# Fitting a nanobody to thioredoxin, side chain by side chain

The surface this nanobody came to cover is a patchwork of loops and helices on a thioredoxin from Bacteroidia, with nonpolar side chains lying alongside polar and charged ones. Nobody measured binding here: every structure and outcome is a computed prediction.

Target sequence: MLYTNLNHIESAEEYARILNENENVTIICGRMGPLCIPVYRIAEELEQKYSHVKIYDMEYDNPESYFFHALPEVQNLMEIPFTIYYKNGEVVKATAGLQTKNQIIAILDKEFAAPVNA

Starting nanobody: QVQLVESGGGSVQAGGSLRLSCAASGSISSDYVMAWFRQAPGKGREGVAVIDYMEFLLDAVKGRFTISQDNAKNTLYLQMNSLKPEDTAMYYCAAIDPDPDDADSTGSSPLFYWGQGTQVTVSS

The two are predicted to dock like this:
């Protein structure tokens, strides 16, 4: 279990539901380690500012996180946390390891523009 | 900017104890995530302990090591008890800035400030 203020994904079923129900999703897969904790803290802050983006975490060692390990976008990524950005259920960006706040903001702004009227 | 200097390493027999210290030249405020890493010969650097508002430890050292911080002395500590030969490594202190300088994050502002390391050797 991750000790963060983010919403947690604990099953593959929950993961699938979240991606099906939300247009803009970011999922951070990691541990409670020194490379992951700073990314969780950035995400906690940005969640309050990006109301059109749903941000979740998931424990890397959860047996049901196998879908992260199978993603083609993460096959070349060598460090946790994996931060995966989904638009309409499809991966649009994936990063590995520690990220700065400005790096995450740049991705959010590029991939998840504020919603427009349908 | 922060400079970190580790001390307290050395050689001990298995079962012994050591206390590592990491003195900082700047304030190690709540803006940094403070951590200890270690690197054994021929292996990658691994996180051992991290302190933010709570302490978290590597499973292999849980119950044996304790991380703590004294803000008045600007010092991070790693208390290592019941040492095993597998704990033999160079130990590094790190200060991790999750939100480096907003003015120019593409500049020379590092995410990590690292100490030079202190050697811990545990003989059987």
């Amino acid at each position: 279990m991750l000790y963060t203020n983010l919403n947690h994904i604990e099953s593959a079923e929950e993961y699938a539901r979240i991606l099906n129900e939300n247009e803009n999703v970011t999922i951070i897969c990691g541990r409670m380690g020194p490379l992951c904790i700073p990314v969780y803290r950035i995400a906690e802050e940005l969640e309050q500012k990006y109301s059109h983006v749903k941000i979740y975490d998931m424990e890397y060692d959860n047996p049901e996180s196998y879908f992260f390990h199978a993603l083609p976008e993460v096959q070349n990524l060598m460090e946790i946390p994996f931060t995966i950005y989904y638009k309409n259920g499809e991966v649009v960006k994936a990063t590995a390891g520690l990220q700065t706040k400005n790096q995450i903001i740049a991705i959010l702004d590029k991939e998840f523009a504020a919603p427009v009227n349908a | 900017q922060v400079q970190l200097v580790e001390s307290g390493g050395g050689s001990v027999q298995a079962g012994g104890s050591l206390r590592l210290s990491c003195a900082a030249s700047g304030s190690i405020s709540s803006d940094y995530v403070m951590a200890w890493f270690r690197q054994a010969p021929g292996k990658g650097r691994e996180g051992v302990a991290v302190i933010d508002y709570m302490e978290f430890l590597l499973d292999a050292v849980k119950g044996r090591f304790t991380i703590s911080q004294d803000n008045a002395k600007n010092t991070l500590y790693l208390q290592m008890n019941s040492l095993k030969p597998e704990d033999t490594a160079m130990y590094y202190c790190a200060a991790i800035d999750p939100d480096p300088d907003d003015a120019d994050s593409t500049g020379s502002s590092p995410l990590f400030y690292w100490g030079q390391g202190t050697q811990v050797t545990v003989s059987s």

Residues are numbered sequentially along each chain, without an antibody numbering scheme. A script chose the mutations, and each variant was built on, and compared with, the best design so far. The starting nanobody could not be placed on the target with confidence.

## 1. L111M

On this prediction, L111M would make binding stronger. The nanobody now had a defined pose, with M111 in CDR3 resting against the target's L98, Q99 and T100. Methionine is longer and more flexible than leucine, which may have helped it follow that loop. The mutation was kept.

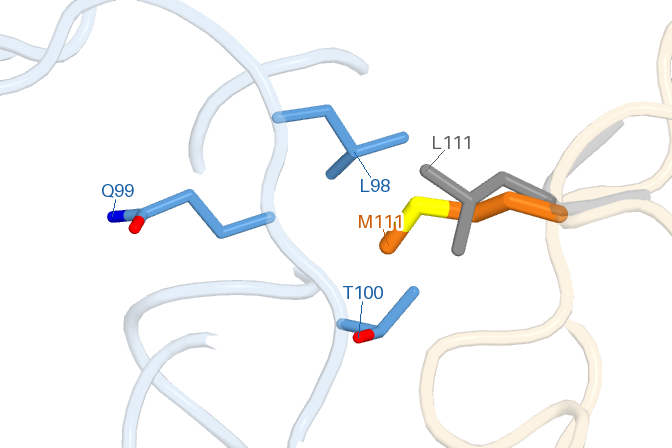
L111M beside target L98, Q99 and T100, with the old side chain gray, the new one orange and target residues blue. Throughout, dashed lines are the polar contacts of just the one model drawn; the text goes by what most predictions agree on, which may be fewer bonds.

## 2. F56R

The F56R variant was expected to bind less tightly than the best design so far. F56 in CDR2 had nestled against target Y3, M32 and I37, and with arginine no reliable pose emerged. A charged group was probably a poor match for that largely nonpolar patch, and F56 stayed.

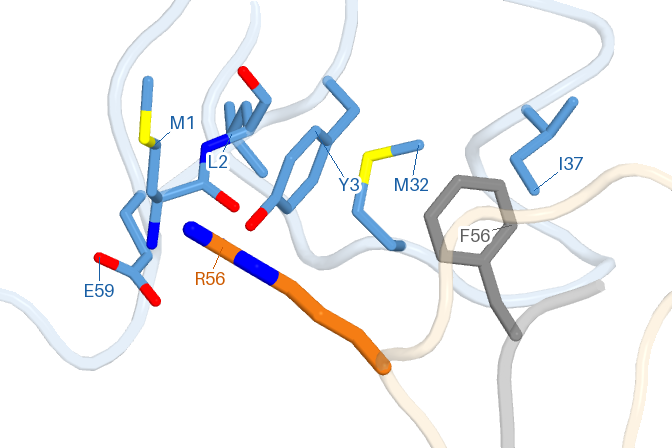
F56R laid onto the earlier pose, near target Y3, M32 and I37.

## 3. P98W+D99E+F112Y

For P98W+D99E+F112Y, the computed consequence for complex formation was a loss. In CDR3, P98 had touched target P38 and I42 and shared a backbone-to-backbone hydrogen bond with K101. The binder's D99 had formed a salt bridge with K101, while F112 lay against target L35 and L98. The variant lacked a dependable pose and was dropped. Added bulk may have been the trouble, but no single mutation could be blamed.

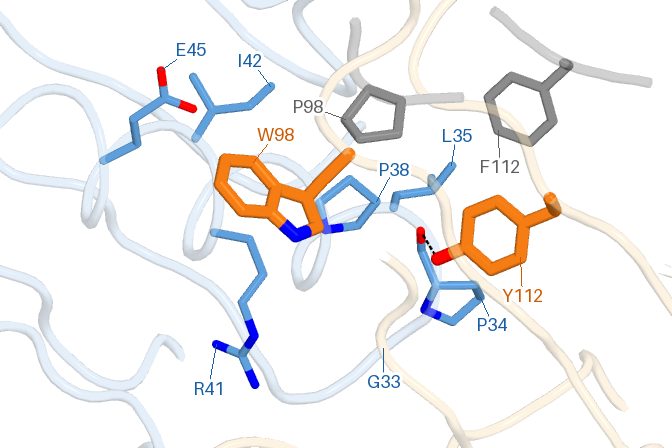
P98W+F112Y with target residues including L35, P38 and I42.

## 4. D52R+I96V+D101S

In the D52R+I96V+D101S variant, predicted recognition of the target was far poorer. Previously, binder D52 had paired with target R41, I96 had touched target P34, P38 and L98, and D101 had hydrogen-bonded to target N102. Afterwards the placement was uncertain. Putting a positive charge opposite R41 was a plausible cause, though the other mutations could have contributed. None was kept.

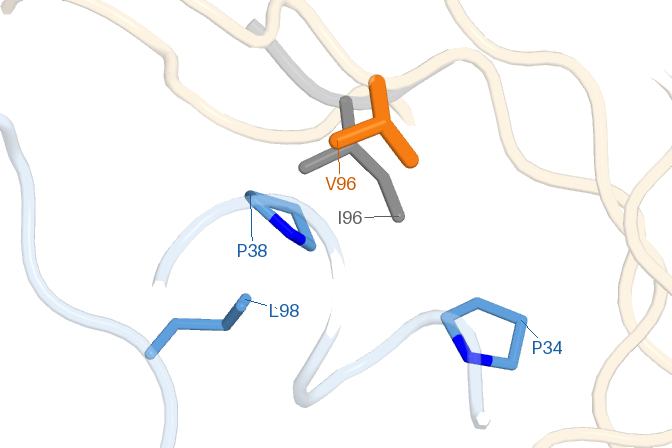
I96V beside target P34, P38 and L98.

## 5. Y53R

Here's what Y53R did to this binder: it raised predicted affinity sharply. The tyrosine in CDR2 had only grazed target Y3 and R41. Arginine made a hydrogen bond to target N5 and a salt bridge with E44, so its length and positive charge apparently reached partners that the ring had left unused. This became the best design so far.

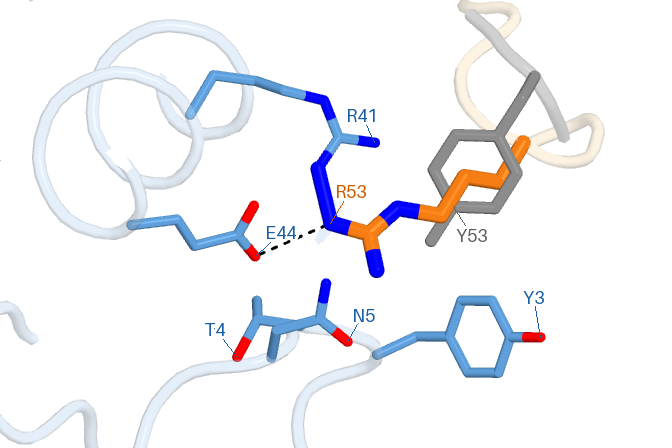
Y53R among target Y3, N5, R41 and E44.

## 6. I96L

As modelled, I96L would weaken binding. Isoleucine in CDR3 had touched target P34 and P38, whereas leucine reached only P38. These side chains are the same size but branch at different points, suggesting that shape mattered against the rigid proline rings. I96 remained.

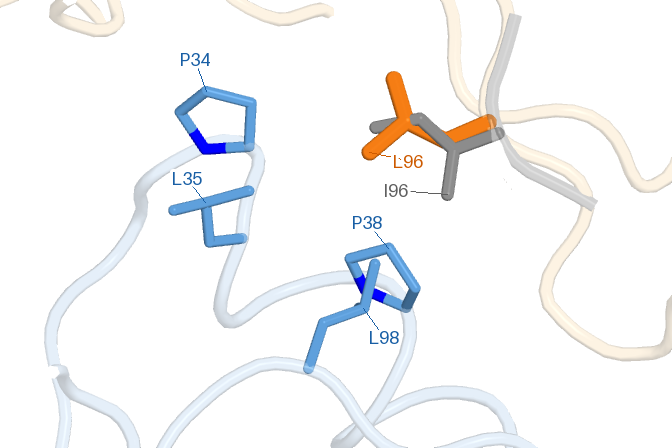
I96L near target P34, L35, P38 and L98.

## 7. V33I

The V33I variant was predicted to bind about as well as the best design so far. In CDR1, isoleucine preserved valine's contacts with target I37 and P38 and added R41. Binder P98 gained contact with target P38 but lost its hydrogen bond to K101, and D99 approached the target's like-charged E45. Binder P100 and M111 also slipped off target T100 and Q99, respectively. Gains and losses may have cancelled, and the variant was not adopted.

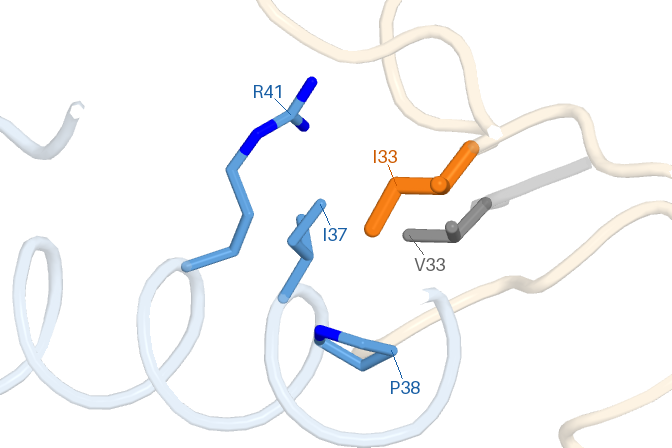
V33I beside target I37, P38 and R41.

## 8. P100A

P100A brought a predicted gain in complex formation. The contacts did not explain why. Proline in CDR3 had leaned on target T100, which alanine hardly reached. Binder P98 lost its hydrogen bond to target K101, while D99 lost packing against K101 and drew near target E45. Removing proline's backbone constraint may have let the loop relax. The mutation was carried forward.

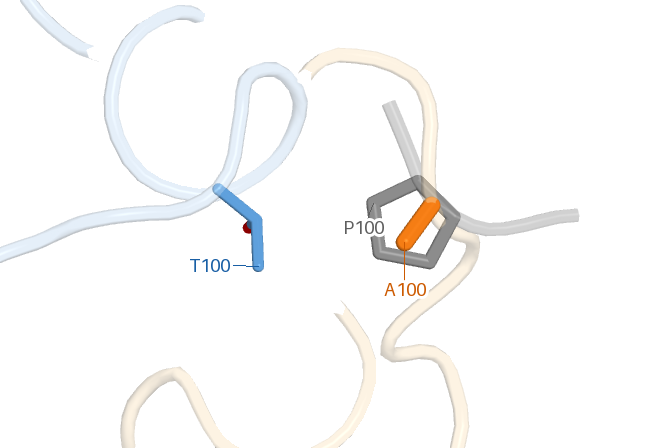
P100A next to target T100.

## 9. S30T

With S30T, computed recognition of the target was essentially unchanged. Serine and threonine at this CDR1 position both made a backbone hydrogen bond with target R41, so the extra methyl group seemed to add little. S30 stayed.

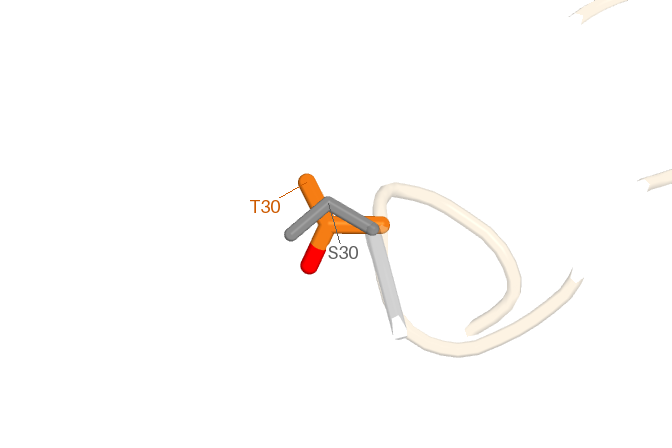
S30T, with no target residue near enough to draw.

## 10. I96Y

I96Y lowered predicted affinity substantially. Tyrosine still touched target P38 and added a hydrogen bond to the backbone of Q99, but gave up P34. Elsewhere, binder V33 lost target I37, and F112 lost target L35. The larger ring probably disturbed more packing than a hydrogen bond could repay, and it was discarded.

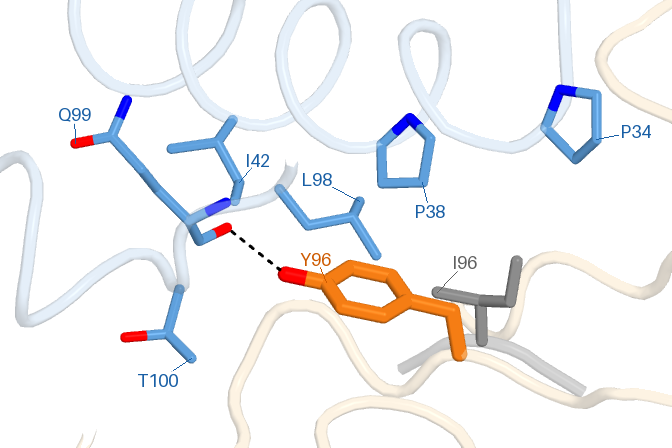
I96Y with target residues including P34, P38 and Q99.

## 11. F112R

On this prediction, F112R would make binding much weaker. Phenylalanine had spanned target L35 and L98, while arginine held only L98. New contacts from binder I96 to target L98 and from binder P98 to target P38 did not compensate. The leucines likely suited a nonpolar ring better than a charge that is costly to remove from water. F112 was retained.

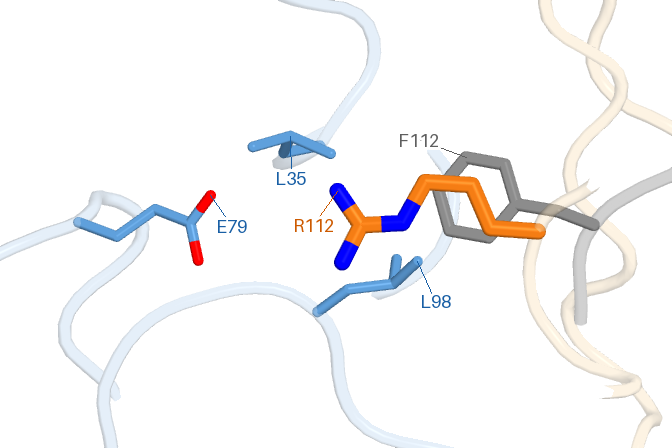
F112R near target L35, E79 and L98.

## 12. F56M

The F56M variant was expected to hold the target less tightly and was set aside. Methionine kept phenylalanine's contact with target M32 but lost Y3. Binder D31 also lost a backbone hydrogen bond with target R41, and framework F37 parted from target L35. Together with F56R, this suggested that the aromatic ring offered something beyond being nonpolar.

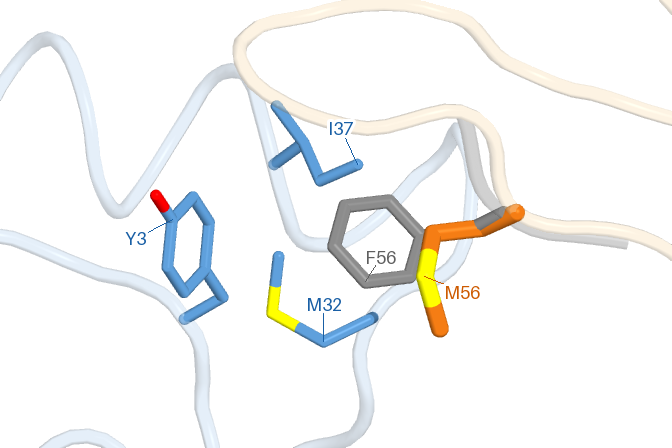
F56M beside target Y3, M32 and I37.

## 13. D52K

The modelled consequence of D52K was a large loss in complex formation. Aspartate in CDR2 had touched target I37 and formed a salt bridge with R41. With lysine, the nanobody found no convincing position. This time the charge reversal came alone, supporting the idea that R41 needed a negative partner here. D52 stayed.

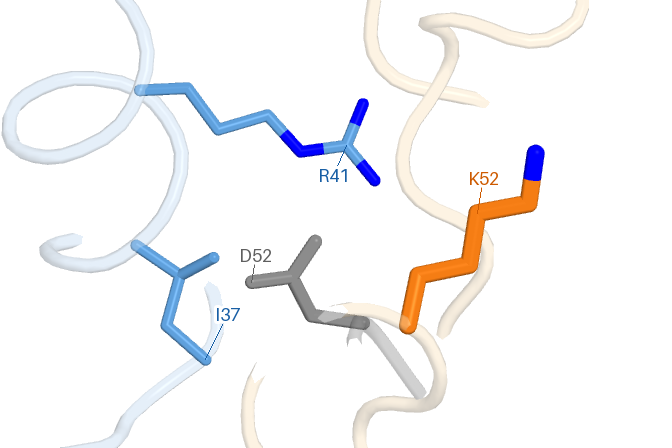
D52K laid onto the earlier pose, beside target I37 and R41.

## 14. G107Y

In the G107Y variant, predicted recognition was poorer than in the best design so far. Glycine in CDR3 had made a backbone hydrogen bond with target Q103, whereas tyrosine had no consistent contact. The loop may have relied on glycine's small size or backbone freedom. G107 remained.

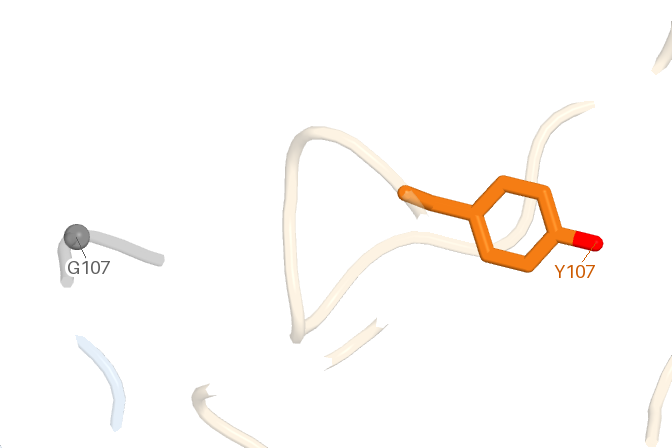
G107Y with the old binder laid onto the new pose and no target residue close enough to show.

## 15. D52K+I96R+S108K

D52K+I96R+S108K cut computed affinity steeply. Binder D52 had engaged target I37 and R41, I96 had met target P34 and P38, and S108 had touched target L98. No trustworthy pose remained, and the variant was dropped. D52K had been very damaging alone, so the effects of the other positive charges could not be separated.

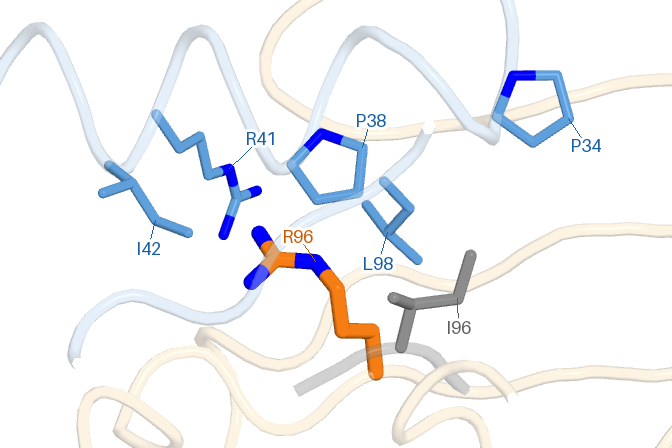
I96R laid onto the earlier pose, near target P34, P38 and L98.

## 16. V33I+L58D+P98V

By this prediction, V33I+L58D+P98V would strengthen binding. Binder V98 touched target P38 as well as I42, where proline had reached only I42. Position 33 met target I37, P38 and R41 both before and after, and position 58 in CDR2 had no lasting contact either way.

Binder P110 gained target T100, while D31, I96 and M111 lost their links to target R41, P34 and Q99, respectively. Closer packing at position 98 was a plausible contributor, but neither P98V nor L58D was tested alone, and V33I had been neutral in an earlier background. All three were kept.

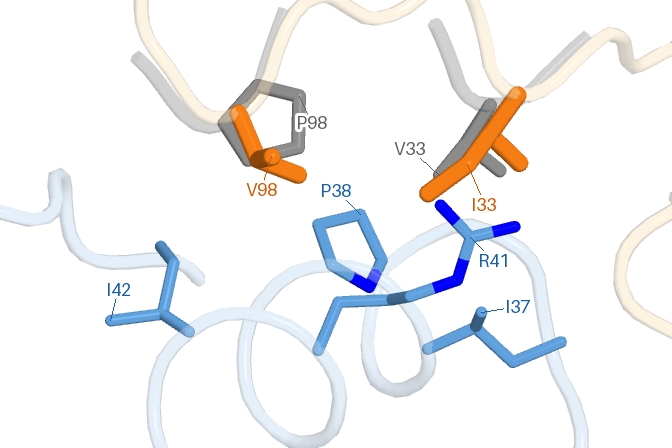
V33I+P98V beside target I37, P38, R41 and I42.

## 17. L57A

The L57A variant was predicted to bind about as tightly as the best design so far. Neither side chain at this CDR2 position consistently touched the target, which likely explained the indifference. L57 stayed.

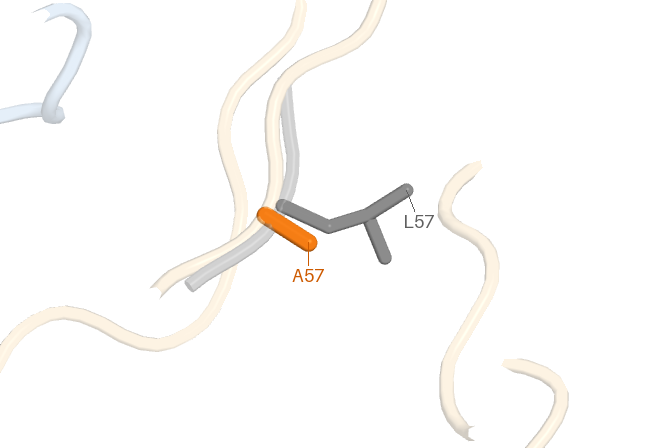
L57A, with no target residue within drawing range.

## The final design

The overall best was variant 16, carrying V33I+Y53R+L58D+P98V+P100A+L111M. It had a confidently modelled interface and was predicted to bind far better than the starting nanobody.

Final sequence: QVQLVESGGGSVQAGGSLRLSCAASGSISSDYIMAWFRQAPGKGREGVAVIDRMEFLDDAVKGRFTISQDNAKNTLYLQMNSLKPEDTAMYYCAAIDVDADDADSTGSSPMFYWGQGTQVTVSS

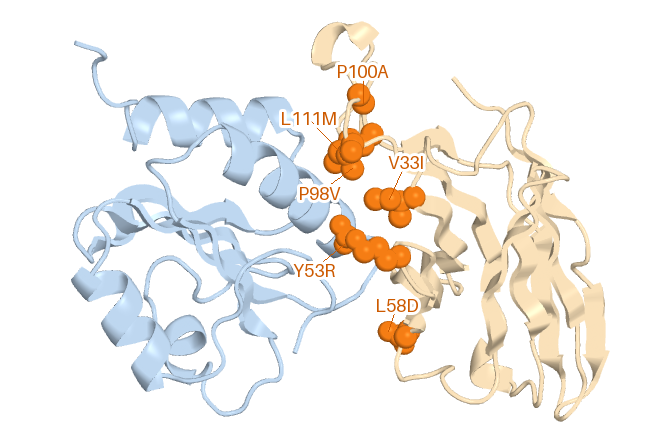
The whole final complex, with the target pale blue, the binder pale orange and side chains that differ from the start as orange spheres.

## What this target wants from a binder

The predictions favored well-fitted nonpolar side chains over the target's M32 to P38 stretch and nearby I42. Binder I33, F37, V50, I96 and V98 supplied much of that cover. Phenylalanine was preferred at binder position 56, against target Y3, M32 and I37, and at 112, against target L35 and L98. Methionine at 111 suited the target loop around L98 and T100.

Charges were favored where they had an opposite partner: aspartate at binder position 52 for target R41, and arginine at 53 for target E44. Binder D99 also paired with target K101, though it was never changed alone. Within CDR3, alanine fared better than proline at 100, and glycine better than tyrosine at 107.

The predictions argued against a positive charge at binder position 52, against trading the rings at 56 or 112 for flexible or charged chains, and against reshaping or enlarging I96, even when that brought a new hydrogen bond.